The target is a bacterial DUF7718 domain-containing protein.

Target sequence: MAEKEIIVEITPTDRIRRRHVTERGKVIRFVAQYEALIDQEWVAIVRHDTAHGFAHRDVMHPGRRPEKTQLHLRDFGEAYAFAVHDLKANWRRYRERYAQEVKRR

Starting minibinder: NRSEDQAAIAFASNGEKYRAVKGKVVEAVAQGKSKAEIREVFRDALREQGLLAALSTPSFQSLFDFVLEVARAQ

This is the structural model for those sequences.
């Protein structure tokens, strides 16, 4: 069983953190999340993970529960690859939505 | 925008649509088609599933890269 964590800076205030565990060359669990620097703290905005035994995406909302969506990618290697692509493609939209929600509070 | 997010997530959260699109790309890879030809196969497969119109060019490219990677790994 091997565990790796990788942090990729997108901008000085935006990064993707990912961590995965492999066993016999297969991904058996992972976390991938987009984080933004807000008020001098790194805040998770969107998180993909395999908690509860299946891949899901959590969209964070300030002051309320995350919005959870189950992904039907049964191979965790595929689900992990999708998670990374989703965060790389969509982090600006995710940040903008979170920032607008903060302004409304 | 929400419709673009919905199209990308619908692809990943509907196993039938995902497998249909992946299957077309896997077949194109096995036939030895070029990357450009495989991209058009992927585009047509997304159109058939009702997913293409909501995708921006960057989201389309990101999903294509993902599916191509999976298809080449078998």
């Amino acid at each position: 069983m091997a565990e790796k964590e990788i942090i990729v800076e997108i901008t000085p205030t935006d990064r993707i953190r990912r961590r995965h565990v492999t066993e016999r060359g297969k991904v058996i669990r992972f976390v991938a999340q987009y984080e933004a620097l807000i008020d001098q703290e790194w805040v998770a905005i969107v998180r993909h993970d395999t908690a509860h035994g299946f891949a899901h995406r959590d969209v964070m909302h300030p002051g309320r529960r995350p919005e959870k969506t189950q992904l039907h990618l049964r191979d965790f290697g595929e689900a992990y690859a999708f998670a990374v692509h989703d965060l790389k493609a969509n982090w600006r939209r995710y940040r903008e939505r979170y920032a607008q929600e903060v302004k409304r509070r | 925008n929400r419709s673009e997010d919905q199209a990308a997530i619908a692809f990943a959260s509907n196993g039938e649509k995902y497998r249909a699109v992946k299957g077309k790309v896997v077949e194109a890879v096995a036939q030895g088609k070029s990357k450009a030809e495989i991209r058009e196969v992927f585009r047509d497969a997304l159109r058939e599933q009702g997913l293409l119109a909501a995708l921006s060019t960057p989201s389309f490219q990101s999903l294509f890269d993902f599916v191509l990677e999976v298809a080449r790994a078998q």

Every structure and binding effect described here is a computational prediction, not a measurement.

Does Val70→Glu, at a binder residue resting against the target's Glu78, push predicted affinity up or down?

Down, so the starting design remains the incumbent. The variant has no reliable bound pose, plausibly because the new carboxylate repels that of Glu78.

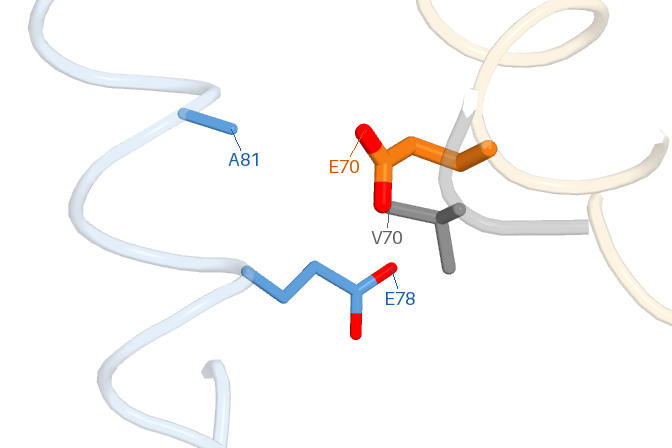
Val70→Glu near target Glu78 and Ala81, with the old side chain gray, the new one orange and target residues blue. In every panel, a dashed line is a polar contact in that particular model; the description keeps to bonds found in a majority of the models.

The binder's Ser59 only grazes the target's Asn90. Does Ser59→Thr leave predicted binding unchanged?

Yes, essentially, and serine stays. Threonine makes the same glancing contact, so its extra methyl seems to add little.

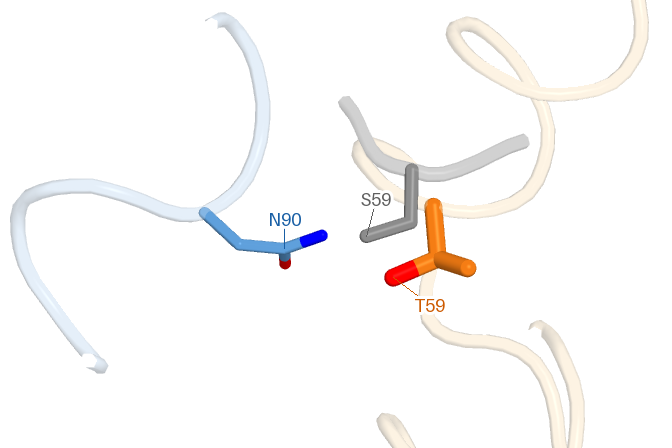
Ser59→Thr beside target Asn90.

The binder's Lys22 forms a salt bridge with the target's Glu78. Is Lys22→Leu favourable for binding?

No, it is predicted to be highly unfavourable and is dropped. No dependable pose emerges, which suggests that the charge pair helps anchor the binder.

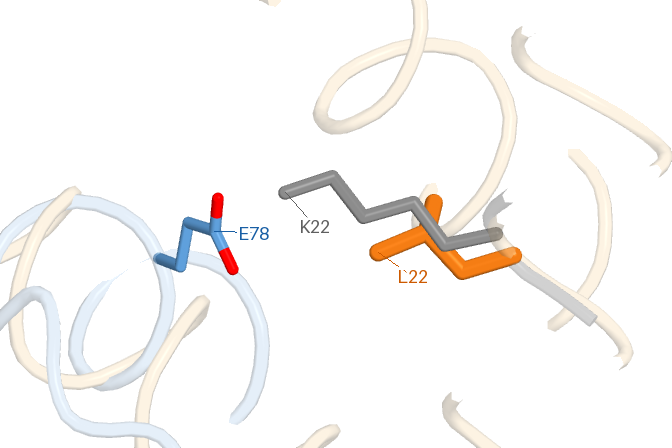
Lys22→Leu laid onto the incumbent's pose, beside target Glu78.

Would one anticipate weaker binding from Ser59→Asn, where the binder's serine brushes the target's Asn90?

No, far better binding is predicted, and this variant becomes the incumbent. Asn59 hydrogen-bonds to Asn90, probably because its amide reaches farther than a serine or threonine hydroxyl. Elsewhere, binder Ile9 gains packing against target Leu71, while binder Lys22 nears the like-charged target Arg74.

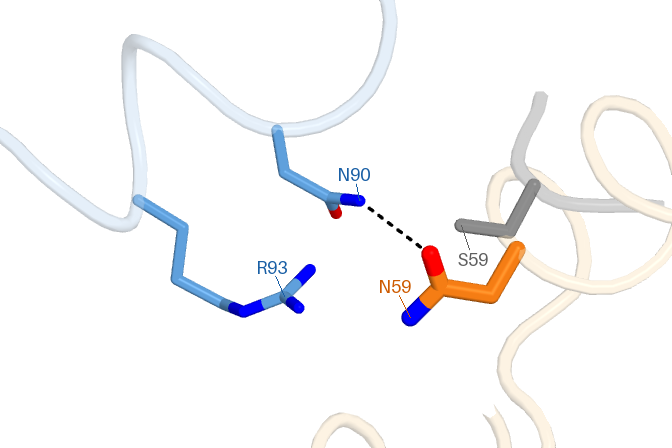
Ser59→Asn with target Asn90 and Arg93.

The binder's Ser62 hydrogen-bonds to the backbone of target His85. Does Ser62→Asn give the target a stronger partner?

No, a much weaker one is predicted, and the incumbent stands. Asn62 lies against target Ala89, and binder Ser13 gains a hydrogen bond to the backbone of target Gln70. Losing both the His85 bond and binder Asn59's bond to target Asn90 may outweigh those gains.

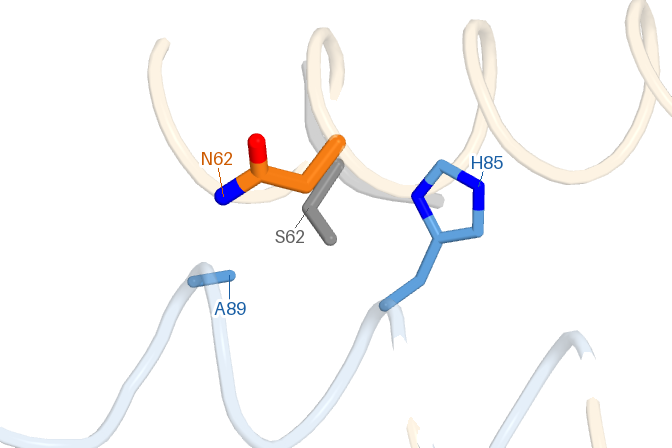
Ser62→Asn with target His85 and Ala89.

Which way does Ala8→Lys move affinity, given that the binder's alanine scarcely reaches the target's Phe82?

Sharply down, by prediction, so it is set aside. Lysine only skims target Phe82 and Asn90, while binder Asp5 loses its salt bridge to target Arg93 and binder Ile9 leaves target Leu71. The long side chain appears to disturb its neighbours without finding a charge partner.

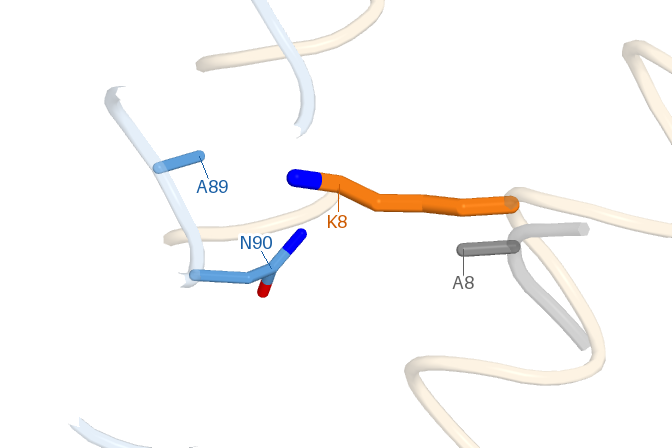
Ala8→Lys near target Ala89 and Asn90.

Binder Ile9 sits against target Arg57, Thr69, Leu71 and Phe82, while binder Ala8 grazes Phe82 and binder Ser62 bonds to target His85. Do Ala8→Lys, Ile9→Met and Ser62→Asn together leave binding unchanged?

No, predicted binding goes down, and the incumbent stays. Lys8 now forms a salt bridge with target Asp86, though close to the positive Arg57. Met9 keeps isoleucine's partners, and Asn62 holds the His85 backbone and meets target Ala89. The cost may lie in lost links from binder Asp5 and Asn59 to target Arg93 and Asn90, respectively.

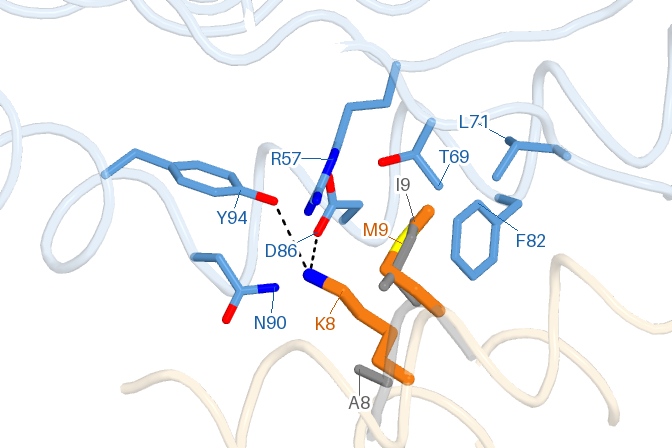
Ile9→Met and Ala8→Lys among target Arg57, Leu71, Phe82 and Asp86.

Binder Pro58 has no lasting target contact. Is Pro58→His favourable when combined with Ala8→Lys and Ile9→Met, at the two positions beside target Phe82?

Yes, it is predicted to be favourable, and all three substitutions enter the incumbent. His58 rests on target Ala89 and hydrogen-bonds to its backbone. Lys8 lies against Phe82, pairs with target Asp86 and bonds to target Tyr94, while Met9 preserves the old packing. Binder Asp5 again loses target Arg93, but binder Asn59 keeps its bond. The added polar contacts may explain the gain, though no single substitution can be credited.

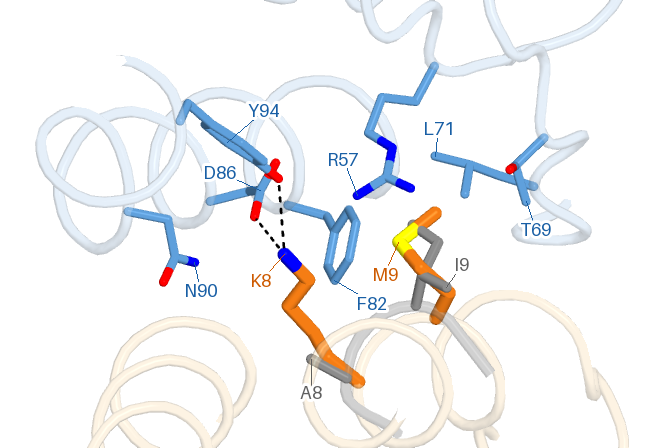
Ile9→Met and Ala8→Lys among target Arg57, Phe82, Asp86 and Tyr94.

Binder Tyr18 lies against target Leu73 and Glu78, hydrogen-bonding to the latter; binder His58 holds target Ala89; and binder Phe66 covers target Ala81, Phe82 and His85. Would one anticipate weaker binding from Tyr18→Phe, His58→Phe and Phe66→Met together?

Yes, far weaker binding is predicted, and none is kept. The packing partners remain, but the hydrogen bonds to Glu78 and Ala89 vanish. Phenylalanine's lack of polar groups is a likely cause, although losing the ring at position 66 could also matter.

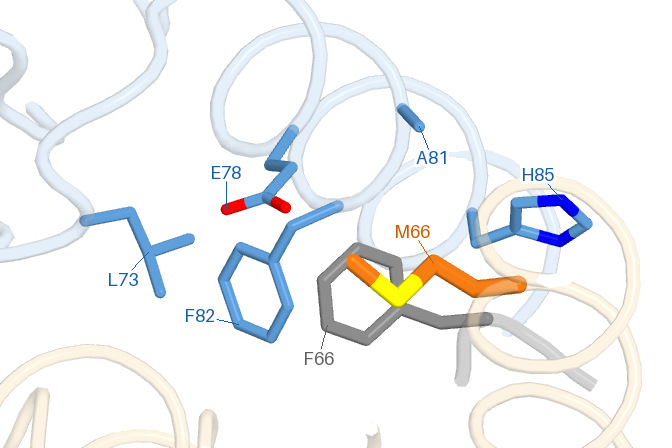
Phe66→Met with target Ala81, Phe82 and His85.

Does Val70→Ile, where the binder's valine leans on target Glu78, make a stronger partner than the incumbent?

No, the modelled partner is much weaker, so valine stays. Isoleucine still meets Glu78, but binder Asn59 loses its bond to target Asn90. Perhaps the extra bulk shifts the helix that carries both binder positions.

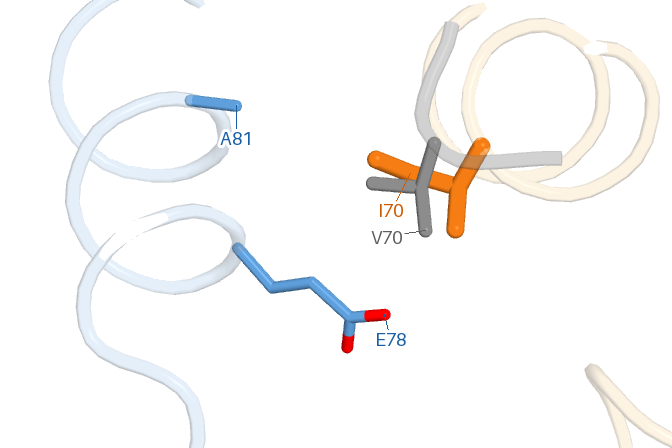
Val70→Ile near target Glu78 and Ala81.

Does Phe66→Ile, replacing the binder's ring against target Ala81, Phe82 and His85, raise or lower affinity?

It lowers predicted affinity greatly and is discarded. The variant cannot be placed with confidence; a shorter, branched side chain probably cannot cover the surface that the ring does.

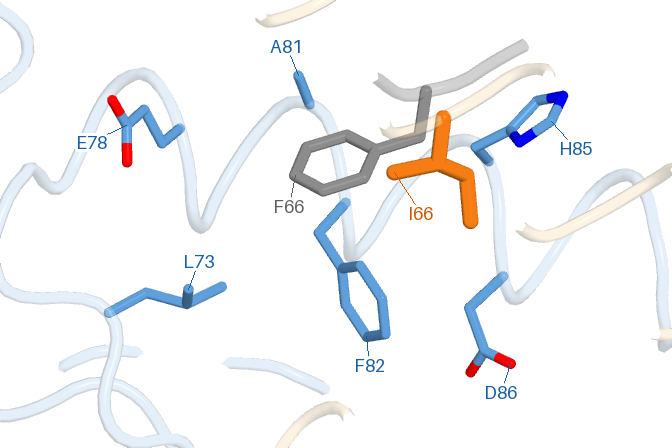
Phe66→Ile with target Ala81, Phe82 and His85.

Binder Lys8 engages target Phe82, Asp86 and Tyr94, close to target Arg57. Does Lys8→Arg leave binding unchanged?

Yes, the prediction is about the same, and lysine stays. Arginine gives up the Phe82 packing but keeps the salt bridge and hydrogen bond, suggesting that either long, positive side chain serves here.

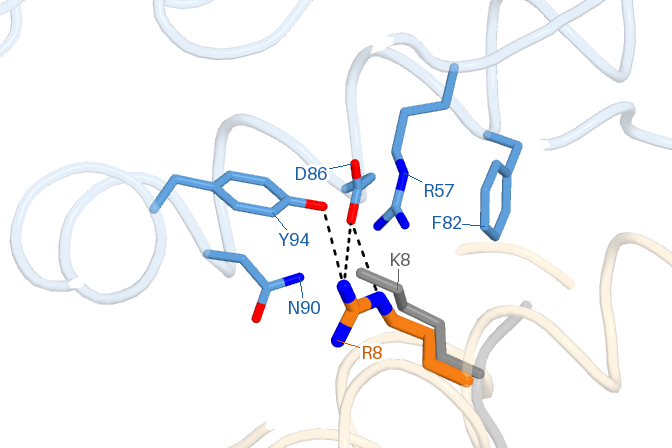
Lys8→Arg among target Arg57, Phe82, Asp86 and Tyr94.

In the present incumbent, Ser62 makes only faint contact with target His85 and Ala89. Is Ser62→Asn favourable in this setting?

Yes, predicted binding improves, and it is carried forward. Asn62 rests on Ala89 and hydrogen-bonds to the His85 backbone and target Asn90. That apparently outweighs binder Asn59 losing Asn90, and binder Lys8 and Leu63 leaving target Phe82. Only His58 separates this design from the earlier triple variant containing Asn62, so the surrounding residues seem to matter.

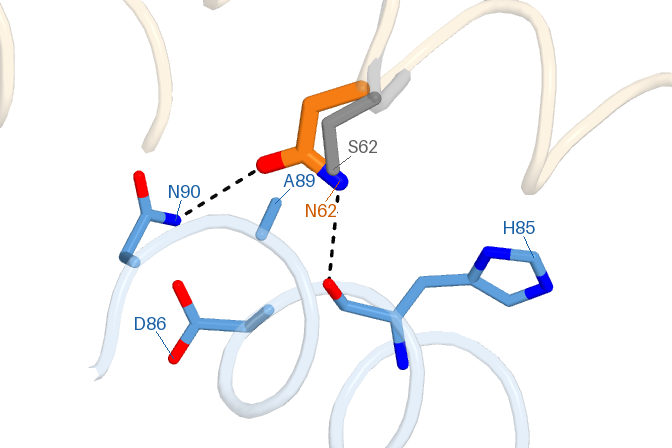
Ser62→Asn with target His85, Asp86, Ala89 and Asn90.

Binder Glu4 forms a salt bridge with target Arg93. Would one expect Glu4→Asp to bind less well than the incumbent?

No, better binding is expected, and this variant takes over. Asp4 keeps the bridge. Binder Lys8 and Leu63 regain target Phe82 and binder Asn59 regains target Asn90, while binder Asn62 loses both its hydrogen bonds. The shorter acid may let the helices settle more snugly.

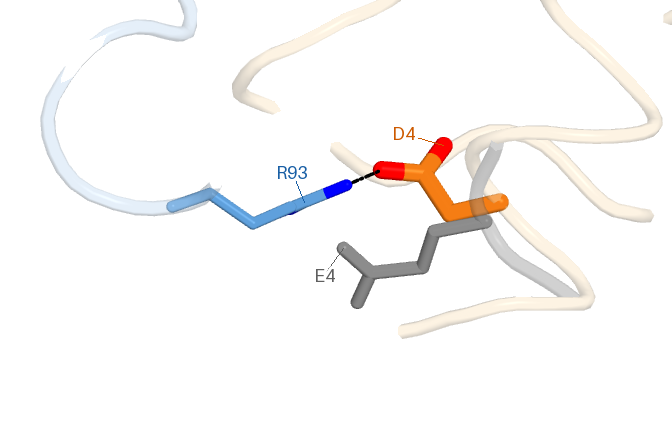
Glu4→Asp beside target Arg93.

Binder Asn1, at the chain's tip, hardly meets target Arg93. Does Asn1→Gln give the target a stronger partner?

No, an equivalent one is predicted, and asparagine stays. Glutamine's contact is just as marginal, so this position probably contributes little.

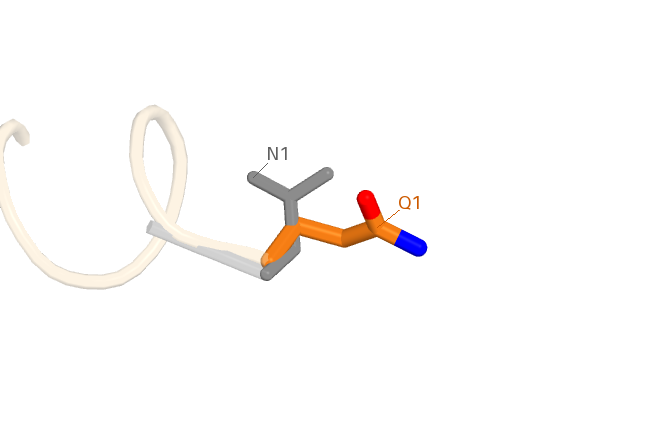
Asn1→Gln, with no target residue near enough to draw.

Binder Tyr18 rests on target Leu73 and hydrogen-bonds to target Glu78. Does Tyr18→Ile push affinity up or down?

Far down, in the prediction, and tyrosine stays. No trustworthy pose is found, plausibly because isoleucine offers neither the ring's reach nor its hydroxyl.

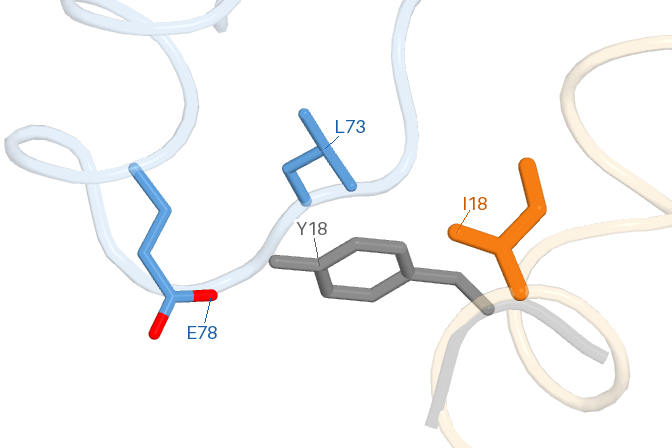
Tyr18→Ile laid onto the incumbent's pose, with target Leu73 and Glu78.

Which design ranks highest overall?

It carries Glu4→Asp, Ala8→Lys, Ile9→Met, Pro58→His, Ser59→Asn and Ser62→Asn. Its interface is confidently modelled, and its predicted binding is far better than the starting design's.

Final sequence: NRSDDQAKMAFASNGEKYRAVKGKVVEAVAQGKSKAEIREVFRDALREQGLLAALSTHNFQNLFDFVLEVARAQ

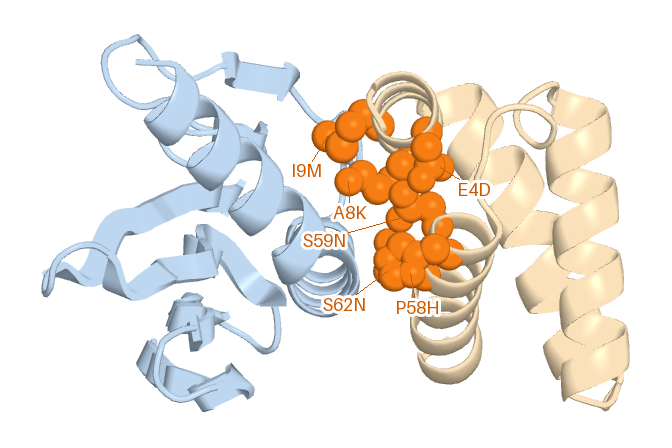
The final complex, with the target pale blue, the binder pale orange and side chains that differ from the start as orange spheres.

What does this target want from a binder?

Around target Glu78, the predictions favour a positive Lys22, a hydrogen-bonding aromatic Tyr18 and a compact Val70 on the binder. They favour covering target Phe82 with binder Phe66, supported by Met9, Ala12 and Leu63. Along the rest of that target helix, they favour polar binder residues: lysine or arginine at 8 for target Asp86 and Tyr94; His58, Asn59 and Asn62 for target Ala89 and Asn90; and a short acid at 4 for target Arg93.

They disfavour glutamate or isoleucine at binder position 70, leucine at 22, and isoleucine in place of the rings at 18 or 66. Binder Lys8 and Asn62 depend on context: each fares badly without the other's supporting neighbours, Met9 and His58, and appears in an improved design only when both are present.